The target is an ACB domain-containing protein from Ditrysia.

Target sequence: MSDAEFQKVAEAVRNWKTRPSDNENLAMYSLYKQATIGDVNISAPGLTDVVASAKFKAWSDRKGISKDDAKKQYIDLAAQLSPKYA

Starting nanobody, numbered sequentially along the chain: EVKLVESGGGLVQPGGSLRLSCAASGSISSFDEIGWYRQTPGKQRDLVADIDRPNFMFYGDSVKGRFTISRDNTKNTVYLQMNSLKPEDTAVYYCYGTDSDGEEYWGQGTQVTVSS

Predicted complex (target, then binder):
Amino acid sequence: MSDAEFQKVAEAVRNWKTRPSDNENLAMYSLYKQATIGDVNISAPGLTDVVASAKFKAWSDRKGISKDDAKKQYIDLAAQLSPKYA
Amino acid sequence: EVKLVESGGGLVQPGGSLRLSCAASGSISSFDEIGWYRQTPGKQRDLVADIDRPNFMFYGDSVKGRFTISRDNTKNTVYLQMNSLKPEDTAVYYCYGTDSDGEEYWGQGTQVTVSS
Repeated sequence: MSDAEFQKVAEAVRNWKTRPSDNENLAMYSLYKQATIGDVNISAPGLTDVVASAKFKAWSDRKGISKDDAKKQYIDLAAQLSPKYA
Repeated sequence: EVKLVESGGGLVQPGGSLRLSCAASGSISSFDEIGWYRQTPGKQRDLVADIDRPNFMFYGDSVKGRFTISRDNTKNTVYLQMNSLKPEDTAVYYCYGTDSDGEEYWGQGTQVTVSS
């Protein structure tokens, strides 16, 4: 999967006019982190920080997906969501 | 070293609005996360809102629909627009960020008081 296409799509998502739902945001966030960094590299946050915990869990659930596969999945999800939010 | 400086806090009546600003001494484009926590005395800090790279916004449940986070990369500034303020929103609000190495940066805090 071309990194140039991934970067173009990420730039387009950055400029979306309306905010996706929380679950859609978490799906996009976690794929972006997996695509750019790979497997989660931070410690679990405290359980009382609900939003940080949801972000951590979403990224952790992507563990094992290669950067290239995560880029492809990100591009596919962005295409699915773009009609609603772009 | 990046420093974060909050401003815009103050006293406001219930139902009122405030806009907080967080100015960074360096580029905020290098942060993976940047946003706002708040803390009342004797309680843990709560995430209010943040922006994650490339531009994903998350909000705490108690502020959804009332608060809006935004940023201006040309000014290295992050904003929190707080509308329909309630006494429960009274807290010290902290700007925070993390870079790609996982380092955390915190501001000194700005007091917001919602009272008639």

All structures and binding outcomes described here are computed, and none has been measured.

## Design 1: F58L

The starting nanobody serves as the template. F58L replaces a CDR2 phenylalanine that lies against the target's N25, L26, Y29, V51 and K55. Computed binding goes down, and the template is retained. The variant cannot be placed reliably on the target, so its contacts are unknown. Leucine is hydrophobic too, but probably cannot cover this broad patch as a flat ring does.

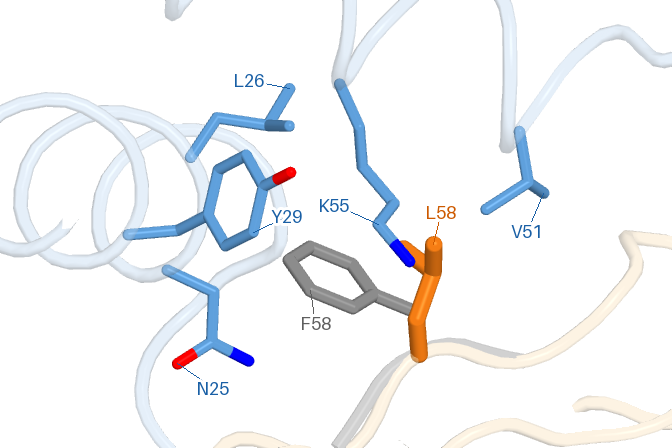
F58L, laid onto the template's pose beside target N25, L26, Y29, V51 and K55, with the old side chain gray, the new one orange and target residues blue. These views use one predicted model apiece and draw its polar contacts as dashes; the text follows the consensus of the predictions, so the two can differ.

## Design 2: F56L and M57L

Binder F56 rests against the target's V13, M28 and Y29, while M57 hydrogen-bonds through its backbone to target N25. With leucine at both positions, the design is predicted to bind worse. No dependable pose emerges, and the pair alone does not reveal which edit is responsible.

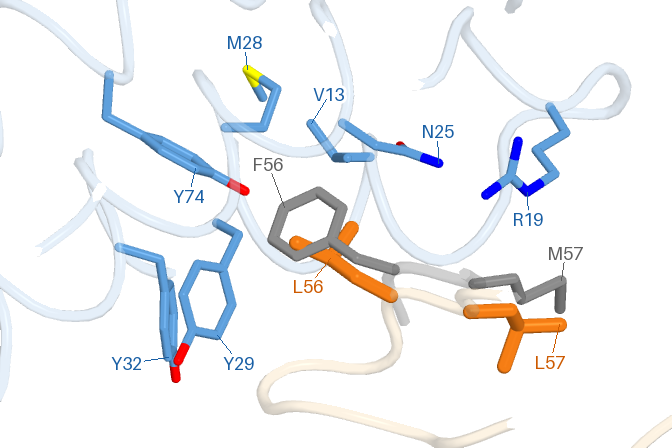
F56L and M57L with target V13, N25, M28 and Y29.

## Design 3: F56Q and F58L

These edits remove the two CDR2 rings that share the target's Y29, with F56 also reaching V13 and M28. Computed binding falls, and the placement is again uncertain. F58L is already unfavorable alone, so little can be concluded about glutamine.

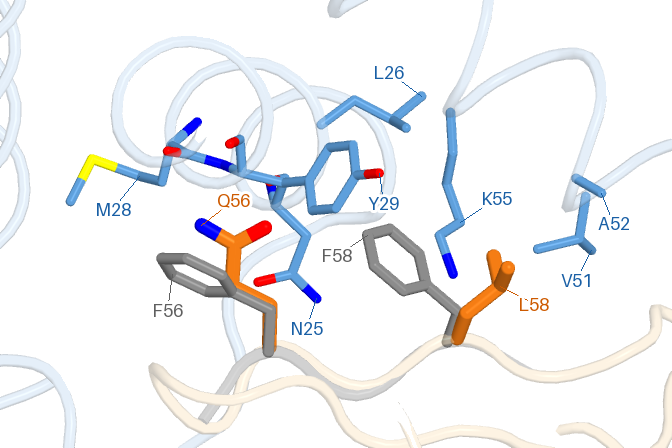
F56Q and F58L laid onto the template's pose, near target L26, M28, Y29 and V51.

## Design 4: D32K and D50Y

The binder's D32 and D50 form salt bridges with the target's K33 and K55, respectively. Changing them to lysine and tyrosine lowers computed binding and leaves the pose unresolved. Lost charge complementarity is a likely cause, since one edit reverses a charge facing a lysine and the other removes one.

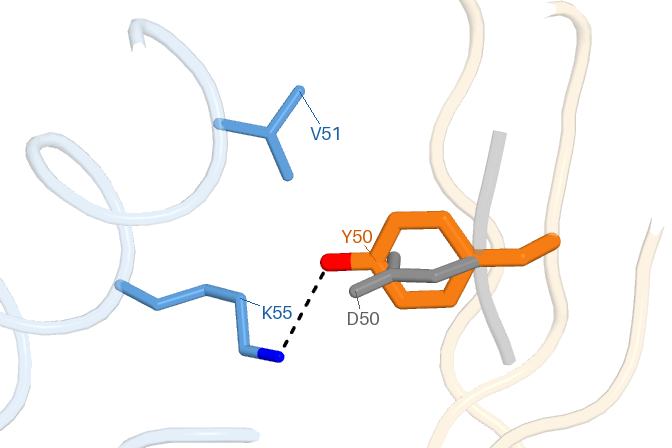
D50Y beside target V51 and K55.

## Design 5: N55W, F58Y and Y59N

Binder N55 touches the target's R14 and hydrogen-bonds to its backbone, F58 covers the patch around target Y29, and Y59 leans on target R19. The triple variant is predicted to bind worse, so the starting nanobody remains the template. Without a trustworthy pose, the effects of added bulk, an extra hydroxyl and a lost ring cannot be separated.

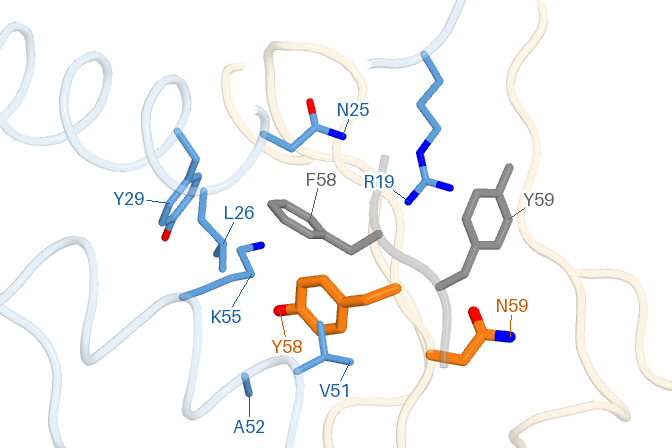
F58Y and Y59N with target R19, N25, L26, Y29 and V51.

## Design 6: R53N and T98L

R53 in CDR2 contacts the target's Y32, whereas T98 in CDR3 has no steady partner. Computed binding goes up, and this design becomes the template. N53 keeps the Y32 contact, L98 meets target I42, and the backbone of binder S100 gains a hydrogen bond to target N41. Leucine may anchor CDR3 through hydrophobic contact, and removing arginine may ease repulsion from a basic surface, but neither edit is isolated.

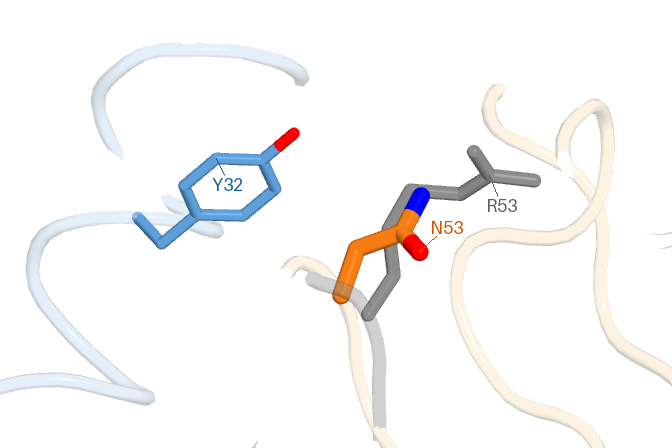
R53N beside target Y32.

## Design 7: F31L

F31 in CDR1 makes no persistent contact with the target. The leucine variant is predicted to bind better, and the edit is carried forward. L31 has no steady partner either, so the contacts do not explain the gain; an effect on loop shape is possible.

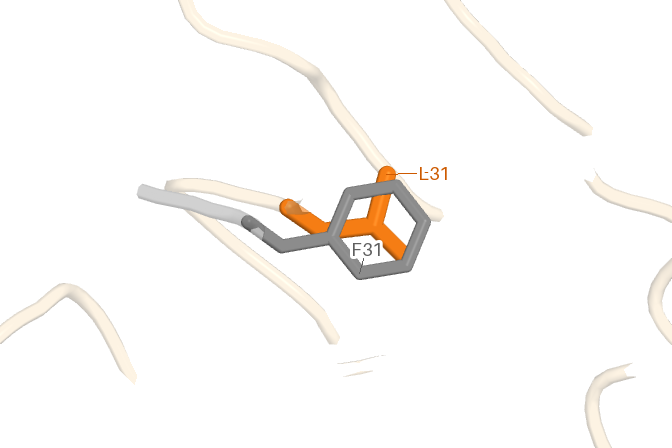
F31L, with no target residue close enough to be drawn.

## Design 8: D32E, Y59R and G102V

In the template, binder D32 pairs with the target's K33, Y59 now only grazes target V51, and G102 brushes target N41 and I42. Computed binding drops sharply. E32 fails to keep the salt bridge, and R59 stays marginal. V102 reaches I42, but binder L98 loses that contact, while binder E33 loses its hydrogen bond to target Y29 and its packing against K33. The new contacts, including binder F56 with target Y32, apparently do not compensate.

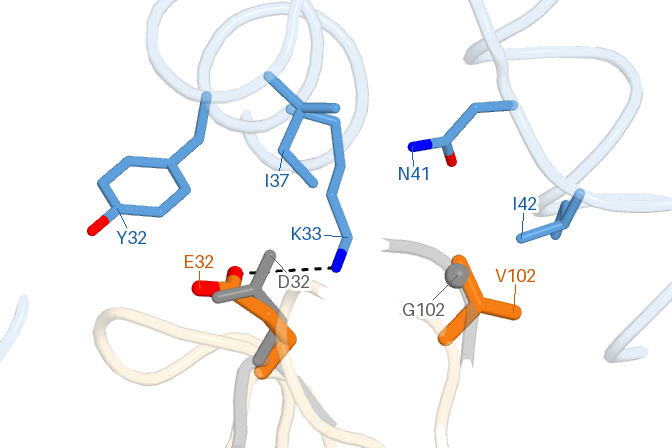
D32E and G102V with target Y32, K33, I37, N41 and I42.

## Design 9: G102Q

Here binder G102, at the fringe of the target's N41 and I42, changes alone. The glutamine variant is predicted to bind worse. Q102 only skims target K33, I37, N41 and I42. Binder Y37 gains a hydrogen bond to target D49, but binder E33 again loses its Y29 hydrogen bond and K33 packing. A side chain here may disturb CDR3 without gaining a firm hold.

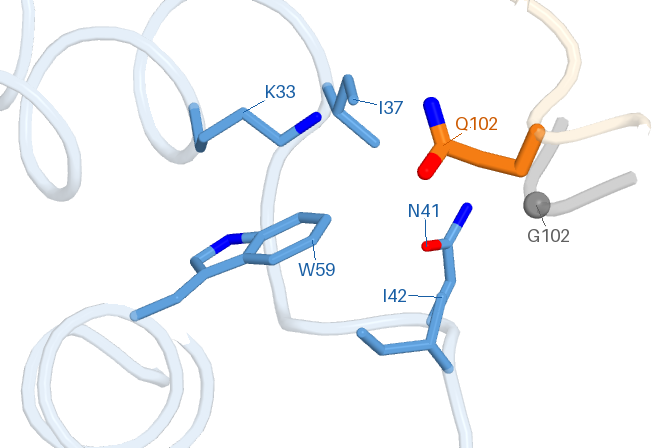
G102Q near target K33, I37, N41, I42 and W59.

## Design 10: M57L

The backbone of binder M57 hydrogen-bonds to the target's R19 and N25. With leucine, computed binding is essentially unchanged, and the template stays. The bonds persist, as expected for interactions made by the main chain. This suggests that F56L caused the loss in design 2, although the template differed then.

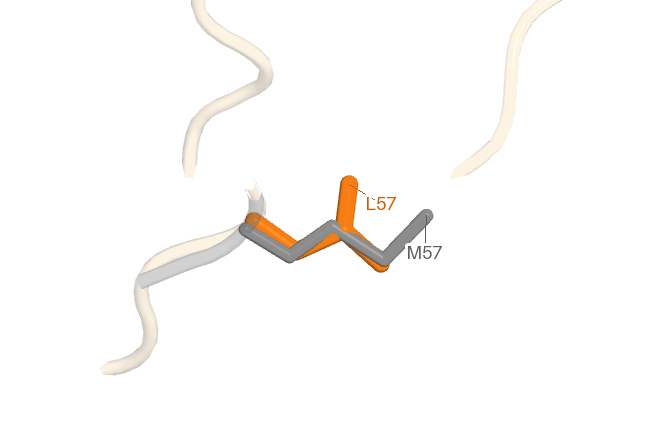
M57L, with no target residue near enough to be shown.

## Design 11: D101E

D101 in CDR3 makes only glancing contact with the target's N41. The glutamate variant is predicted to bind about as well as the template and is not adopted. E101 remains peripheral, so its extra length probably matters little; a hydrogen bond appearing between binder Q44 and target T48 brings no evident benefit.

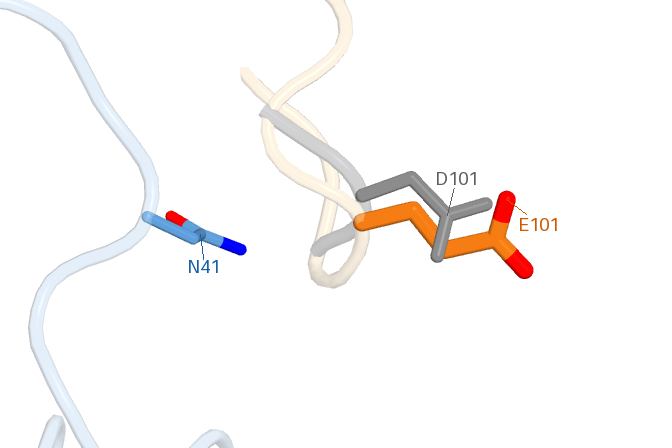
D101E beside target N41.

## Design 12: D32E and D52E

Binder D32 pairs with the target's K33, and D52 touches target Y29 while pairing with K55. Lengthening both acids lowers computed binding. E32 keeps its bridge and reaches target I37, and E52 bridges both lysines. However, binder E33 loses its salt bridge and packing with K33, along with its hydrogen bond to Y29. The longer acids may compete with a neighbor that was already well placed.

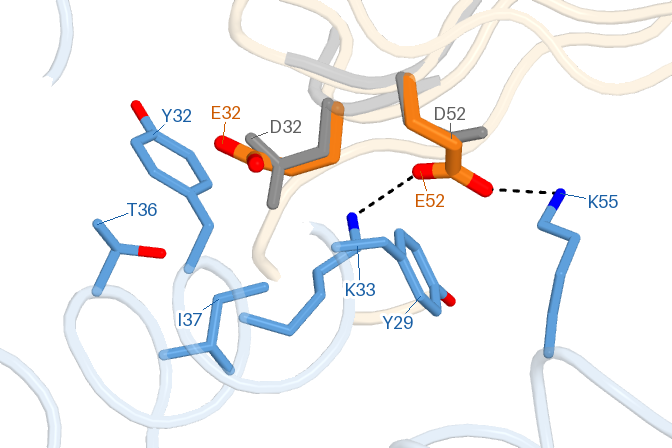
D32E and D52E with target Y29, K33, I37 and K55.

## Design 13: G102S

Serine is a small addition at binder G102, which lightly touches the target's N41 and I42. Computed binding goes down. S102 remains marginal, while packing is lost between binder E33 and target K33, L98 and I42, and S100 and I37. Since even a small side chain is unfavorable, the loop may depend on glycine's backbone freedom.

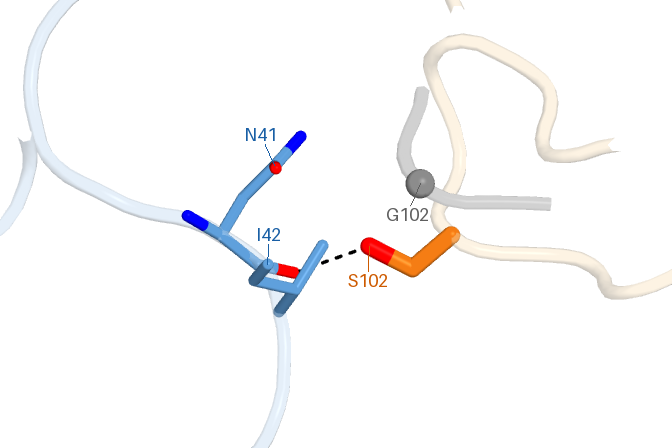
G102S beside target N41 and I42.

## Design 14: L98F and S100L

Binder L98 contacts the target's I42; S100 lies against target I37 and hydrogen-bonds through its backbone to N41. This more hydrophobic CDR3 is predicted to bind worse. The new residues still meet I42 and I37, but the N41 bond disappears. Binder D52 gains a bridge to target K33, while binder E33 loses its K33 packing and Y29 hydrogen bond. Either edit might shift the loop unfavorably.

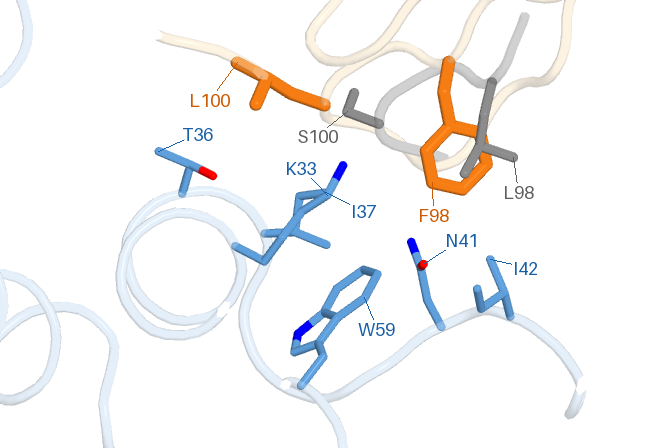
L98F and S100L with target K33, I37, N41 and I42.

## Design 15: F56M

The ring of binder F56 sits among the target's V13, N25, M28 and Y29. With methionine, computed binding rises markedly, and the variant becomes the template. M56 keeps N25 and M28, gives up V13 and Y29, and reaches target P20, while binder P54 takes up contact with V13. A flexible, unbranched hydrophobic chain probably fits this site better than a rigid ring, branched leucine or polar glutamine.

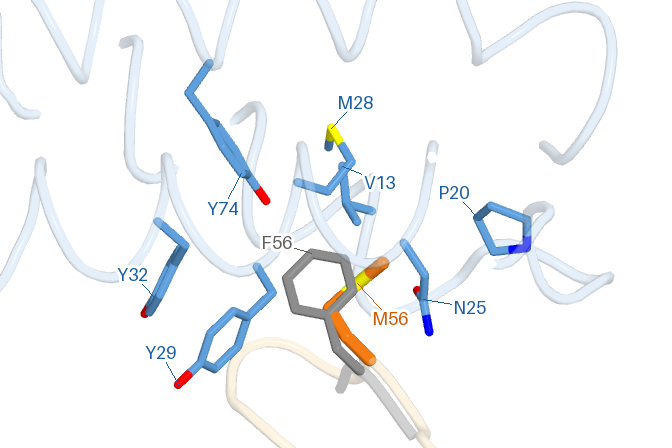
F56M among target V13, P20, N25, M28 and Y29.

## Design 16: D52S, M57L and S100K

Binder D52 touches the target's Y29 and pairs with K55, the M57 backbone bonds to target R19 and N25, and S100 engages target I37 and N41. The design is predicted to bind better, and all three edits enter the template. S52 keeps Y29 and exchanges the salt bridge for a hydrogen bond to K55. L57 and K100 preserve their predecessors' contacts, and binder E33 gains packing against Y29. Serine may relieve crowding among the acids around K55, though its contribution cannot be separated from that of K100; M57L alone was neutral.

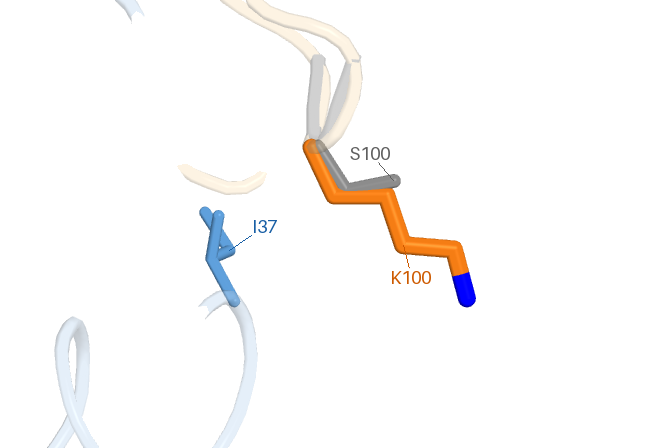
S100K beside target I37.

## Design 17: M56F and L57Y

Binder M56 contacts the target's P20, N25 and M28, and the L57 backbone bonds to target R19 and N25. Placing aromatic residues at both positions lowers computed binding. Y57 retains the backbone bonds, whereas F56 returns to V13, M28 and Y29, and binder E33 loses its packing against Y29. Design 15 makes the loss of methionine the likelier cause.

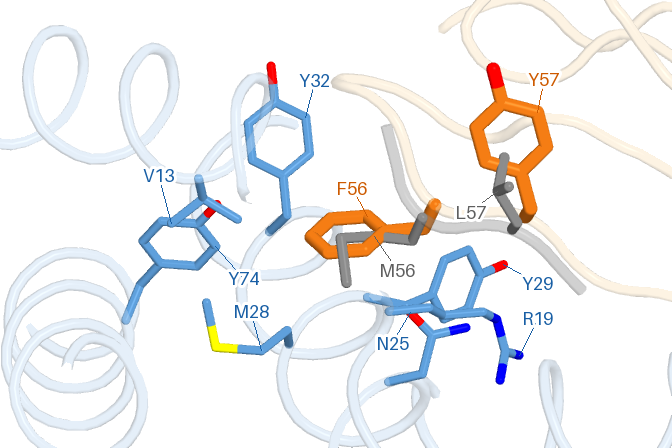
M56F and L57Y with target V13, R19, N25, M28 and Y29.

## Design 18: N53W and N55Y

Binder N53 touches the target's Y32, while N55 lies against target R14 and hydrogen-bonds to its backbone. The variant is predicted to bind far worse. W53 contacts R14 and Y32 and hydrogen-bonds to the latter, but Y55 loses the bond to the R14 backbone, and binder E33 loses its packing against target K33. Large rings may fit this turn poorly despite adding contacts.

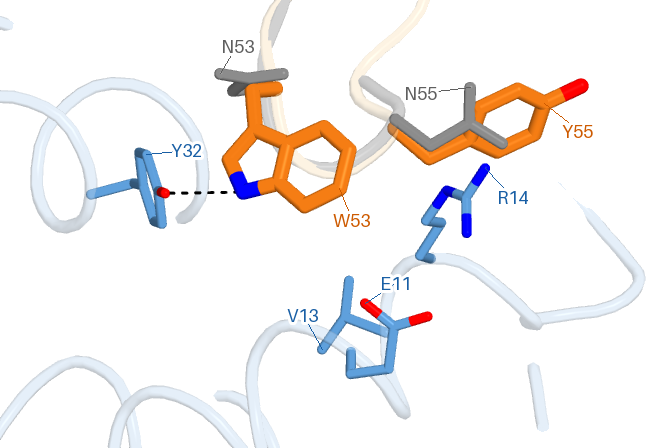
N53W and N55Y with target V13, R14 and Y32.

## What the predictions favor

Design 16 is the best overall and is predicted to bind far better than the starting nanobody, with a confidently modelled interface. It carries F31L, D52S, R53N, F56M, M57L, T98L and S100K.

Final sequence: EVKLVESGGGLVQPGGSLRLSCAASGSISSLDEIGWYRQTPGKQRDLVADISNPNMLFYGDSVKGRFTISRDNTKNTVYLQMNSLKPEDTAVYYCYGLDKDGEEYWGQGTQVTVSS

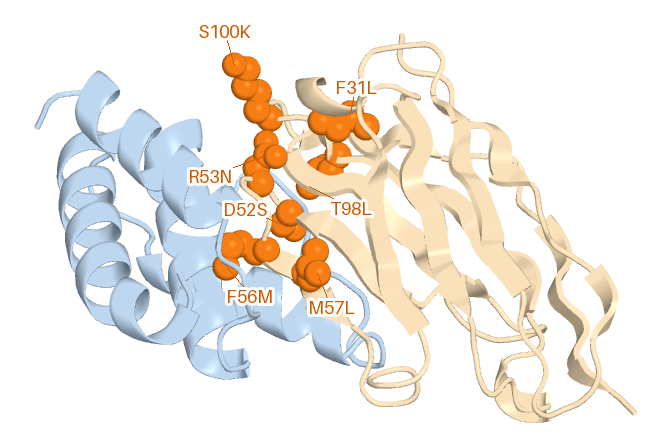
The final complex, with the target pale blue, the binder pale orange and side chains that differ from the start as orange spheres.

CDR2 carries much of the modelled interface. The predictions favor phenylalanine at binder position 58, over the target's L26, Y29 and V51, and flexible methionine at 56, against target P20, N25 and M28. Position 57 binds through its backbone and accepts methionine or leucine. Compact polar residues at 53 and 55 appear to suit the target's Y32 and R14.

The target's K33 and K55 are best met by the binder's D32, E33 and D50, with serine sufficient at 52. In CDR3, the favored arrangement has L98 against target I42, a backbone hydrogen bond from position 100 to target N41, and glycine at 102.

The predictions argue against leucine at 58, side chains at 102, paired large rings at 53 and 55, and stripping or lengthening the acids that face the lysines. Several designs with lower computed binding gain contacts while loosening binder E33 from target Y29 or K33, so a new contact appears to be worth little if it displaces that residue.